Scientist: An exposed valine sits among charged side chains at this site on a DUF3800 domain-containing protein from Streptosporangiaceae.

The target is: MHPPASPLAGFIDESVHTDVCLYVVGLVLADPGVTEEVRKLLCAVIPTARPPHWSKEDKQTRAALIREVAALPISARVYGCRYERPKRKEAARSRALTWLVQELPRSVRCLVLAEREASQDRHDRRVLGGLAGRAPAFTYSHAPIAKEPLLWAADVIVSSTAKALARREDPRTQGLGRILTHVGCEPR

The starting minibinder is: MRRRMSPRERRRRRRRRRRFARRRARAIEQLAAAVEESRGNPHKQRRLEELLRNTQANLPILLAE

Computed backbone of the complex, before any changes:
């Protein structure tokens, strides 16, 4: 008998571009053997007092964050869904999250989502609870962004990829090609 | 119009860049130590060596300006 495989944790963040009605969710997978070293490195290169919000950083900082994240032993999957009218935005989010979970590798047993508003977090728990089932295939929780450095990596990846998708550019050529193992986006 | 940076602002920027560079250098040292401590676990050691190598390759670019 050999030891069971270590379970993977996935770290989820989102980005929305209302001008093109695009809702993007993304999943970062970190190798459990080196996750703590990854966290320490992220804390060293990103200020701990204010987690990054990639979209609000200047051009040089955005590029530097991409380079630091691209060096990590992580992979990422990104899913974009579109909506026709503003009132369908939450449905597009739910579809993107559902798509992500349907393609979740079997070894991923824990999902950590960036904490947001209580009503949205409750909605996430409802959606994910349905997808996980009664003898759940995975667990899920929300964490404050400031307390989980892997959510900072998720912010960089999801925000930069969503910007590329919103601009009809190939996100794999934006410096994250090595770690973006899946990019799916509904057509307009 | 853009404002010219004062000598005081330039000194602040230099100090910030030096602090960032020192923090990154310490993280690289800690990672190198983790590589040594992982002897006996070749799978983990290879992954840490790759991380160390990649992080070091980024260092000169990070301070370009």
């Amino acid at each position: 008998m050999h030891p069971p495989a270590s379970p993977l944790a996935g770290f989820i963040d989102e980005s929305v571009h209302t001008d093109v009605c695009l809702y993007v969710v993304g999943l970062v997978l970190a190798d459990p053997g080196v996750t703590e070293e990854v966290r320490k490195l992220l804390c060293a290169v990103i200020p701990t007092a204010r987690p990054p919000h990639w979209s609000k950083e200047d051009k040089q900082t955005r590029a530097a964050l991409i380079r630091e994240v691209a060096a990590l032993p992580i992979s990422a999957r990104v899913y974009g869904c579109r909506y026709e009218r503003p009132k369908r935005k939450e449905a597009a989010r739910s579809r993107a999250l559902t798509w992500l979970v349907q393609e979740l590798p079997r070894s991923v047993r824990c999902l950590v989502l960036a904490e947001r508003e209580a009503s949205q977090d409750r909605h996430d728990r409802r959606v994910l609870g349905g997808l996980a089932g009664r003898a759940p295939a995975f667990t899920y929780s929300h964490a404050p962004i400031a307390k989980e450095p892997l959510l900072w990596a998720a912010d960089v990846i999801v925000s930069s990829t969503a910007k590329a998708l919103a601009r009809r550019e190939d996100p794999r050529t934006q410096g994250l090609g090595r770690i973006l193992t899946h990019v799916g986006c509904e057509p307009r | 119009m853009r404002r010219r940076m004062s000598p005081r602002e330039r000194r602040r920027r230099r100090r910030r860049r030096r602090r960032f560079a020192r923090r990154r250098a310490r993280a690289i040292e800690q990672l190198a130590a983790a590589v040594e401590e992982s002897r006996g676990n070749p799978h983990k050691q290879r992954r840490l060596e790759e991380l160390l190598r990649n992080t070091q390759a980024n260092l000169p670019i990070l301070l370009a300006e």

Colleague: That is target V45, which the first of the binder's two helices touches. Every structure and binding outcome here is predicted, not measured.

Scientist: Binder K44 forms a salt bridge with target E37, while N54 and I61 touch target A71 and R67. Is binding better or worse after K44Y/N54I/I61E?

Colleague: Far worse, the prediction says, with no reliable pose. Losing the salt bridge may contribute.

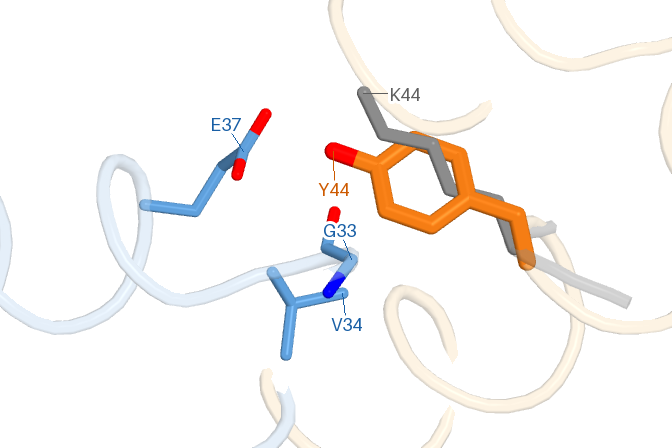
K44Y overlaid on the earlier pose near target E37, with the old side chain gray, the new orange and target residues blue. Throughout, dashed lines are the polar contacts of just the one model drawn; the description keeps to bonds found in a majority of the models.

Scientist: Binder L31 also touches target E37. What is the expected effect of L31E/K44M?

Colleague: Expected to diminish binding greatly. The placement becomes uncertain, perhaps because an acid arrives near target E37 as its lysine partner leaves.

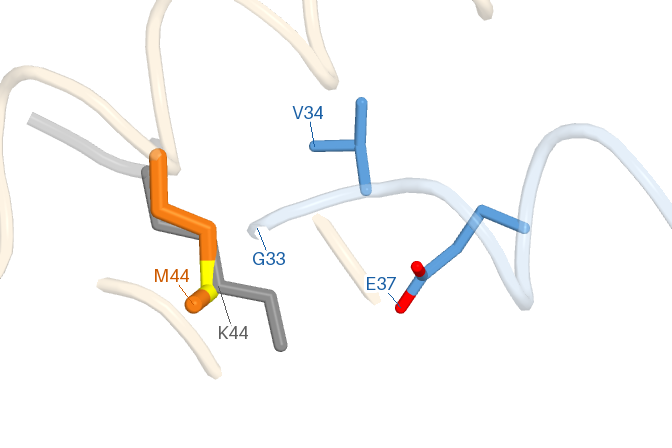
K44M overlaid on the earlier pose near target V34 and E37.

Scientist: Binder R47 pairs with target D31, and I61 lies against target R67. Which direction does binding move with R47N/I61E?

Colleague: Downward in the prediction, without a dependable pose. Asparagine lacks arginine's charge and reach, but either replacement could be responsible.

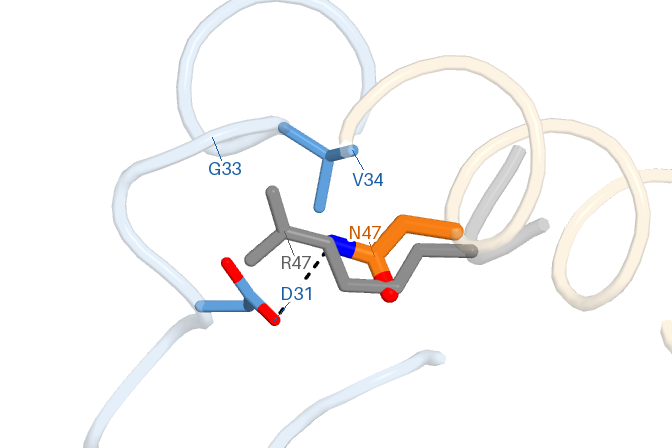
R47N beside target D31, G33 and V34.

Scientist: Binder L51 touches target L41, L72 and P73, and E65 hydrogen-bonds to target Q60. Better or worse after L51Q/E65R?

Colleague: Predicted worse, with no clear docking arrangement. A polar amide probably suits that hydrophobic patch poorly.

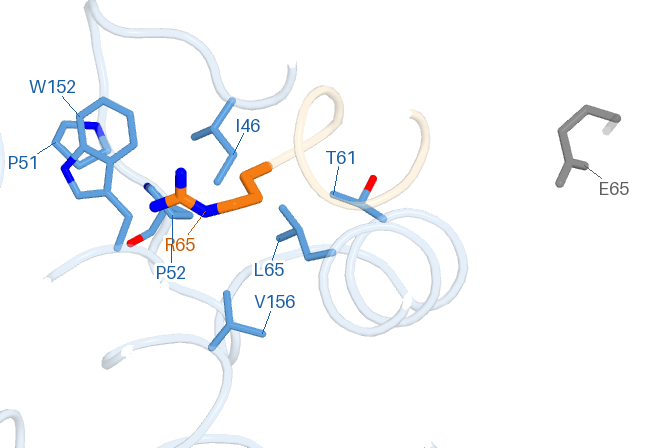
E65R overlaid on the earlier pose near target I46, T61 and L65.

Scientist: Neither binder R13 nor L63 keeps a steady target contact. What should R13F/L63W do?

Colleague: It is expected to enhance binding greatly, and becomes the incumbent. W63 hydrogen-bonds to the target's V45 backbone and lies against its I46, P47, R50, T61 and L65. F13 finds no steady partner, so the broad indole ring is the likelier cause, though they are not tested separately.

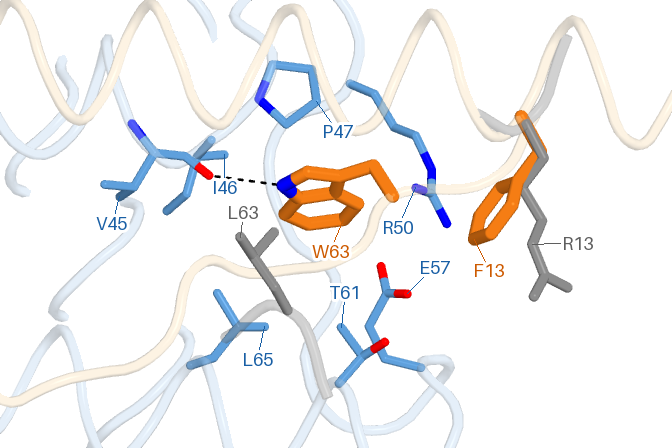
L63W and R13F, with the old binder overlaid on the new pose, and target V45, P47 and L65.

Scientist: Binder R16 grazes target P47, N58 hydrogen-bonds to the target's R67 backbone, and W63 has those contacts. Which way with R16L/N58R/W63V?

Colleague: Sharply downward, as modelled, and the pose is unresolved. Valine cannot cover the indole's surface, and arginine may fit poorly where a short amide reaches the backbone.

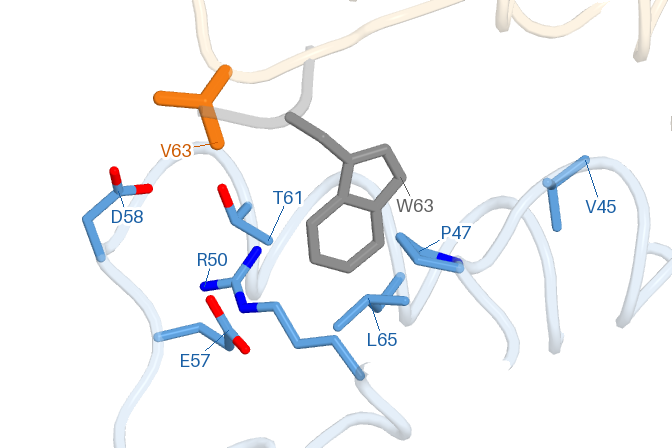
W63V overlaid on the earlier pose near target V45, P47 and L65.

Scientist: Binder N58 holds that backbone, and I61 now touches target A64, L65 and E68. Better or worse after N58M/I61V?

Colleague: Predicted much worse, with no trustworthy placement. Methionine cannot donate the amide's hydrogen bond, and valine offers less surface, so both may matter.

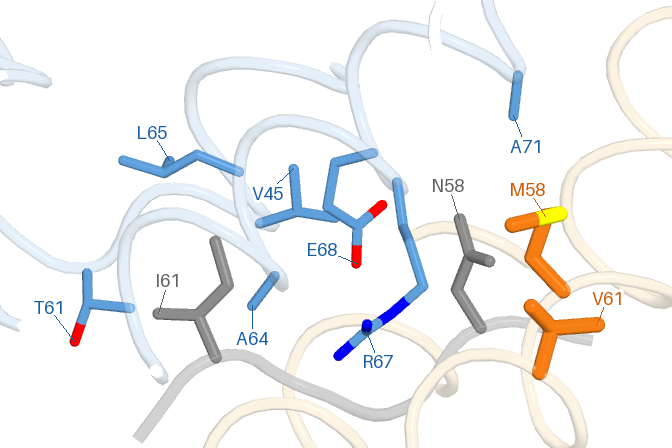
N58M and I61V near target A64, R67 and E68.

Scientist: Binder R47 bonds to target D31 and the P73 backbone, while L51 touches target L41, L72 and P73. What is expected of R47L/L51A?

Colleague: Enhanced binding is expected, so this is the new incumbent. L47 rests on target D31, V34 and P73, and A51 on P73 alone. Binder E50 gains a salt bridge with target R178, although W63 loses its hydrogen bond. Smaller nonpolar side chains may let the helix seat better.

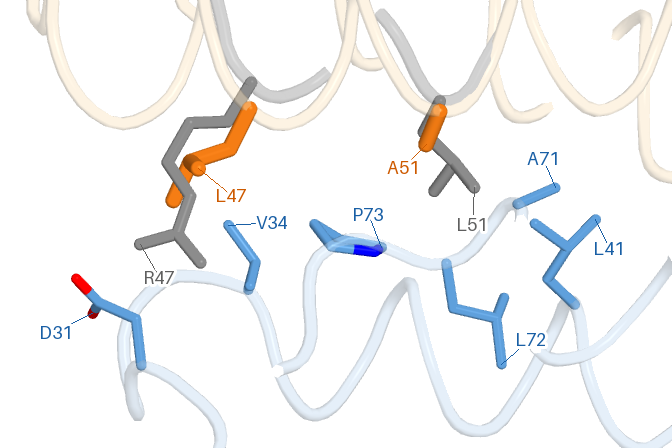
R47L and L51A near target D31, V34 and P73.

Scientist: Binder A25 and L62 have no regular target partners. Which direction with A25R/L62T?

Colleague: Far downward, by prediction. Neither new residue finds a partner, but the binder shifts, and its F20 and R24 leave target V45 as other contacts form. The cause is unclear and may lie within the binder's own fold.

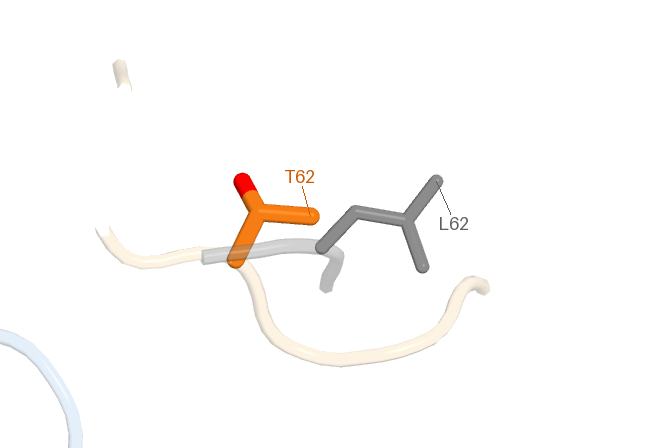
L62T, with the old binder overlaid on the new pose and no target residue close enough to draw.

Scientist: Binder K44 now touches target G33, and L48 lies on target V34 and E37. Better or worse after K44S/L48R?

Colleague: Much worse in the model, which cannot place the binder reliably. Both replacements plausibly remove nonpolar cover from this stretch.

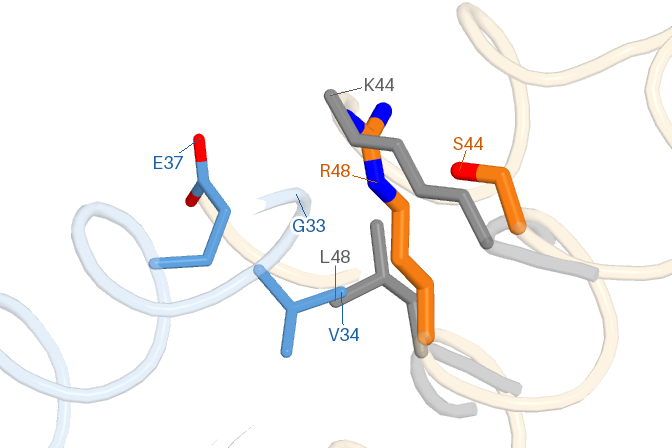
L48R and K44S overlaid on the earlier pose near target G33, V34 and E37.

Scientist: Binder R24 touches target V45 and pairs with target E68. Binder H43 hydrogen-bonds to target D31, and N54 touches target A71. What is the expected effect of R24L/H43K/N54L?

Colleague: Expected to enhance binding, and all three enter the incumbent. The pose shifts: L24 lies against target E68, K43 forms a salt bridge with target D31, and L54 spans target A71 and R178. These may outweigh the salt bridges lost from binder R24 and E50.

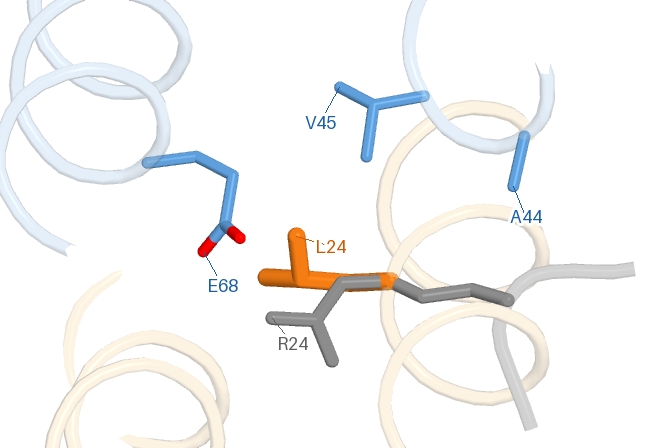
R24L beside target A44, V45 and E68.

Scientist: Binder Q30 hydrogen-bonds to the target's K40 backbone, while E49 has no lasting contact. Which way with Q30I/E49S?

Colleague: Upward in the prediction, so both are kept. I30 nestles against target K40 and L41, and S49 stays unengaged. Hydrophobic contact with the leucine and the lysine's carbon chain may help, though removing an acid could too.

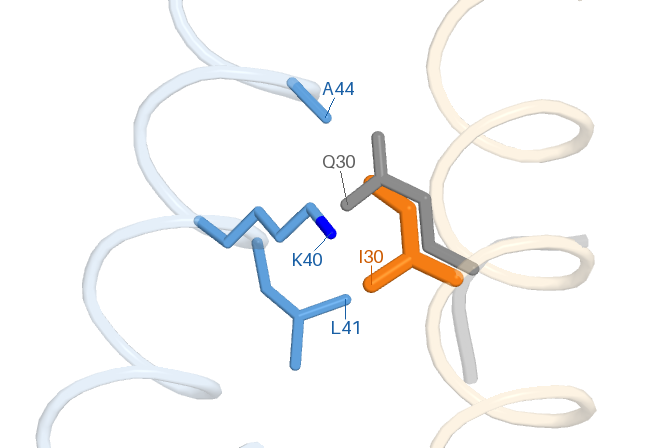
Q30I beside target K40, L41 and A44.

Scientist: Binder R23 lies on target V45 and P47, A27 skims target L41 and V45, and L31 now touches target L41. Better or worse after R23L/A27Y/L31D?

Colleague: Predicted far worse, with no settled pose. Tyrosine may crowd the interface, and aspartate is a poor neighbour for leucine.

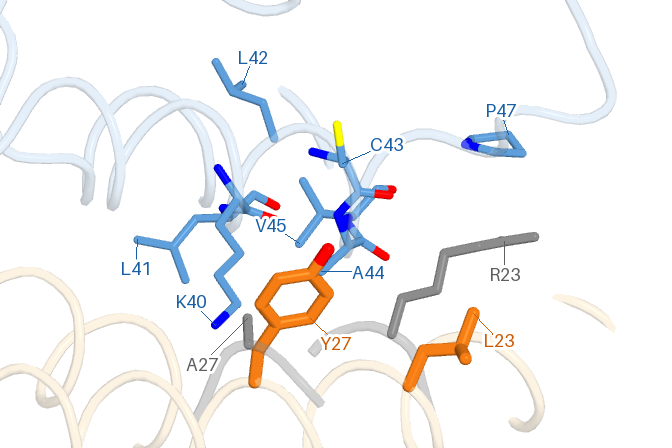
A27Y and R23L overlaid on the earlier pose near target L41, V45 and P47.

Scientist: With binder R23 on target V45 and P47, and L24 on target E68, what should R23E/L24Y do?

Colleague: It is expected to diminish binding greatly. Y24 still touches target E68, but E23 puts a like charge nearby. The binder moves, and its T55 loses a hydrogen bond to that glutamate. Repulsion is a plausible cause.

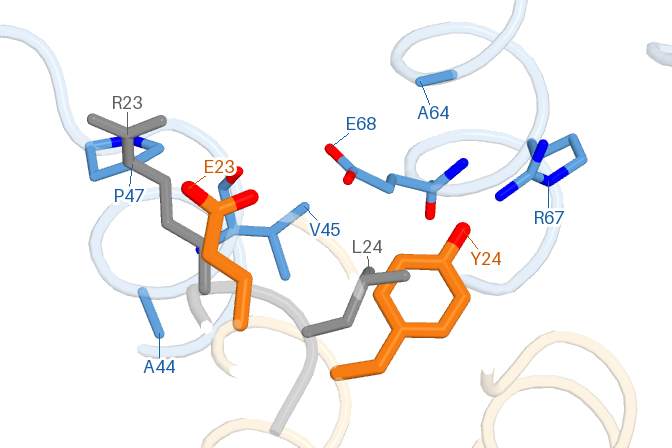
R23E and L24Y near target V45, P47 and E68.

Scientist: Binder F13 now touches target Q60, and N58 hydrogen-bonds to target E68 and the R67 backbone. Which direction with F13L/N58V?

Colleague: Steeply downward, as computed, leaving the pose uncertain. Valine's side chain can make neither hydrogen bond, though losing the aromatic ring may also count.

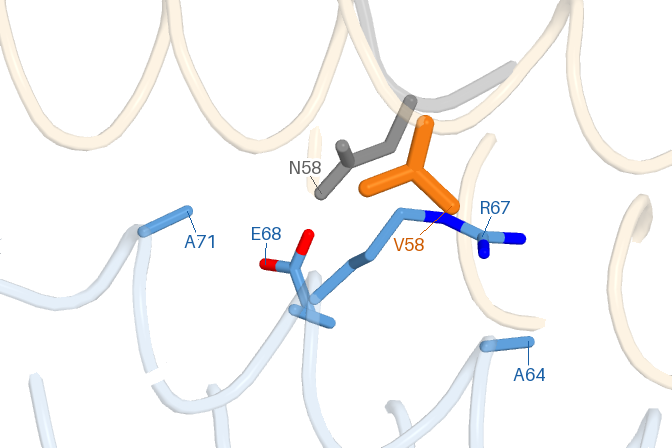
N58V overlaid on the earlier pose near target R67 and E68.

Scientist: Binder F13 meets target Q60, R23 covers target V45 and P47, and A51 brushes target A71 and P73. Better or worse after F13Q/R23W/A51W?

Colleague: Predicted far worse. Q13 hardly reaches target Q60, while W23 bonds to the target's V45 backbone and W51 spreads across target E37, V38, L41, A71, L72 and P73. Yet binder K43, K44 and T55 lose polar links, suggesting that bulk disturbs the fit.

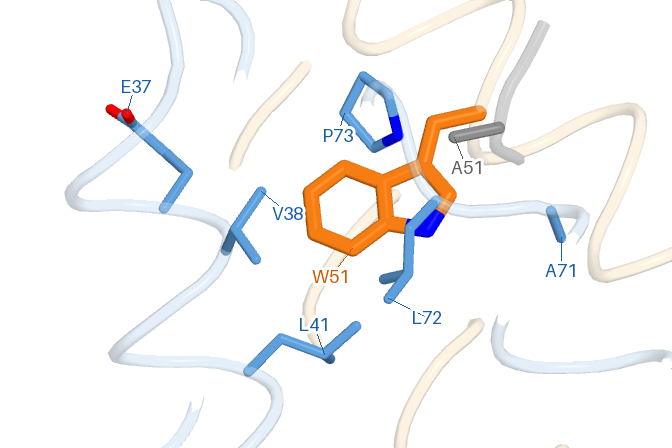
A51W among target L41, A71, L72 and P73.

Scientist: Binder A27 only just reaches target L41 and V45, and L54 lies on target A71 and R178. What is expected of A27F/L54Q?

Colleague: Greatly diminished binding is expected. F27 touches target L41, V45 and L72, and Q54 keeps leucine's partners, but binder K44 loses its hydrogen bond to the target's G33 backbone. Crowding is possible, though the contacts explain little.

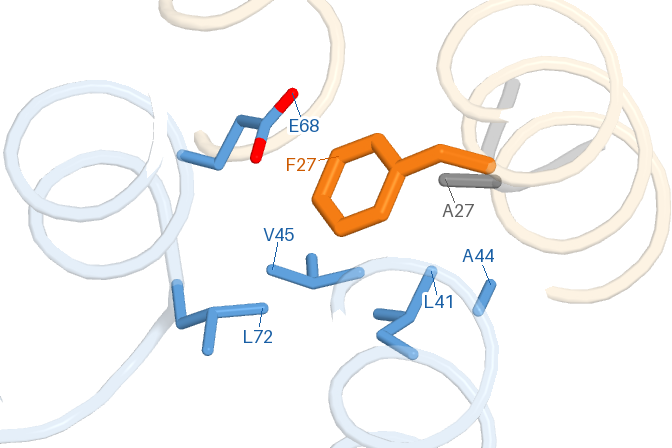
A27F near target L41, V45 and L72.

Scientist: Binder A27 has that light contact, and L47 rests on target D31 and V34. Which way with A27L/L47W?

Colleague: Far downward, the model predicts. L27 presses on target L41 and V45, and W47 keeps leucine's partners, but binder K43 loses its salt bridge to target D31. Either larger side chain could be displacing the helices.

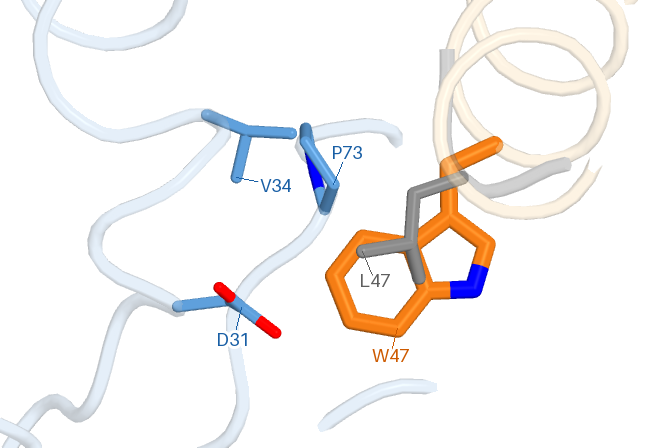
L47W beside target D31, V34 and P73.

Scientist: Which design comes out best overall?

Colleague: The incumbent carrying R13F/R24L/Q30I/H43K/R47L/E49S/L51A/N54L/L63W, predicted to bind far better than the start, with a confidently modelled interface.

Its sequence is: MRRRMSPRERRRFRRRRRRFARRLARAIEILAAAVEESRGNPKKQRLLSEALRLTQANLPILWAE

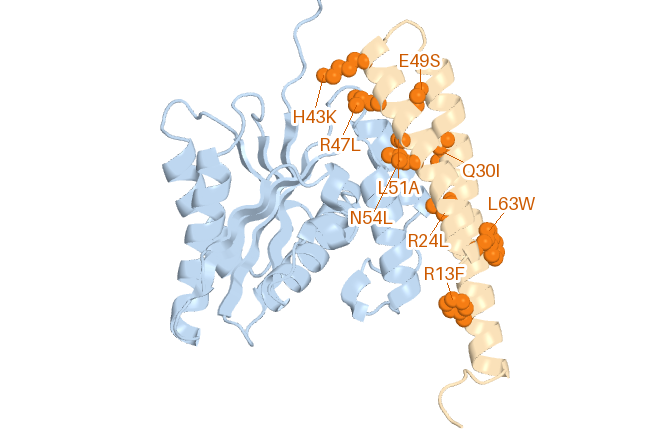
The final complex, with the target pale blue, the binder pale orange and side chains that differ from the start as orange spheres.

Scientist: So what does this target want from a binder?

Colleague: The predictions favor nonpolar contact anchored by polar links. On the first helix, F20 covers target A64 and L65, I30 and L31 cover target L41, and R23 lies across target V45 and P47. On the second, leucines at 47 and 48 meet target V34, and L54 meets target A71. Lysines at 43 and 44 pair with target D31 and E37, while T55 and N58 hydrogen-bond to target E68, and N58 also to the R67 backbone. W63 arrives with a large predicted gain but has no steady contact in the final pose, so its role is uncertain.

The predictions also favor keeping binder positions 27 and 51 small, and avoiding acids at 23, 31 and 61, tryptophan at 47, and replacement of K44 or N58. Since replacements always come in groups, these preferences are inferences, and extra contacts alone do not ensure better predicted binding.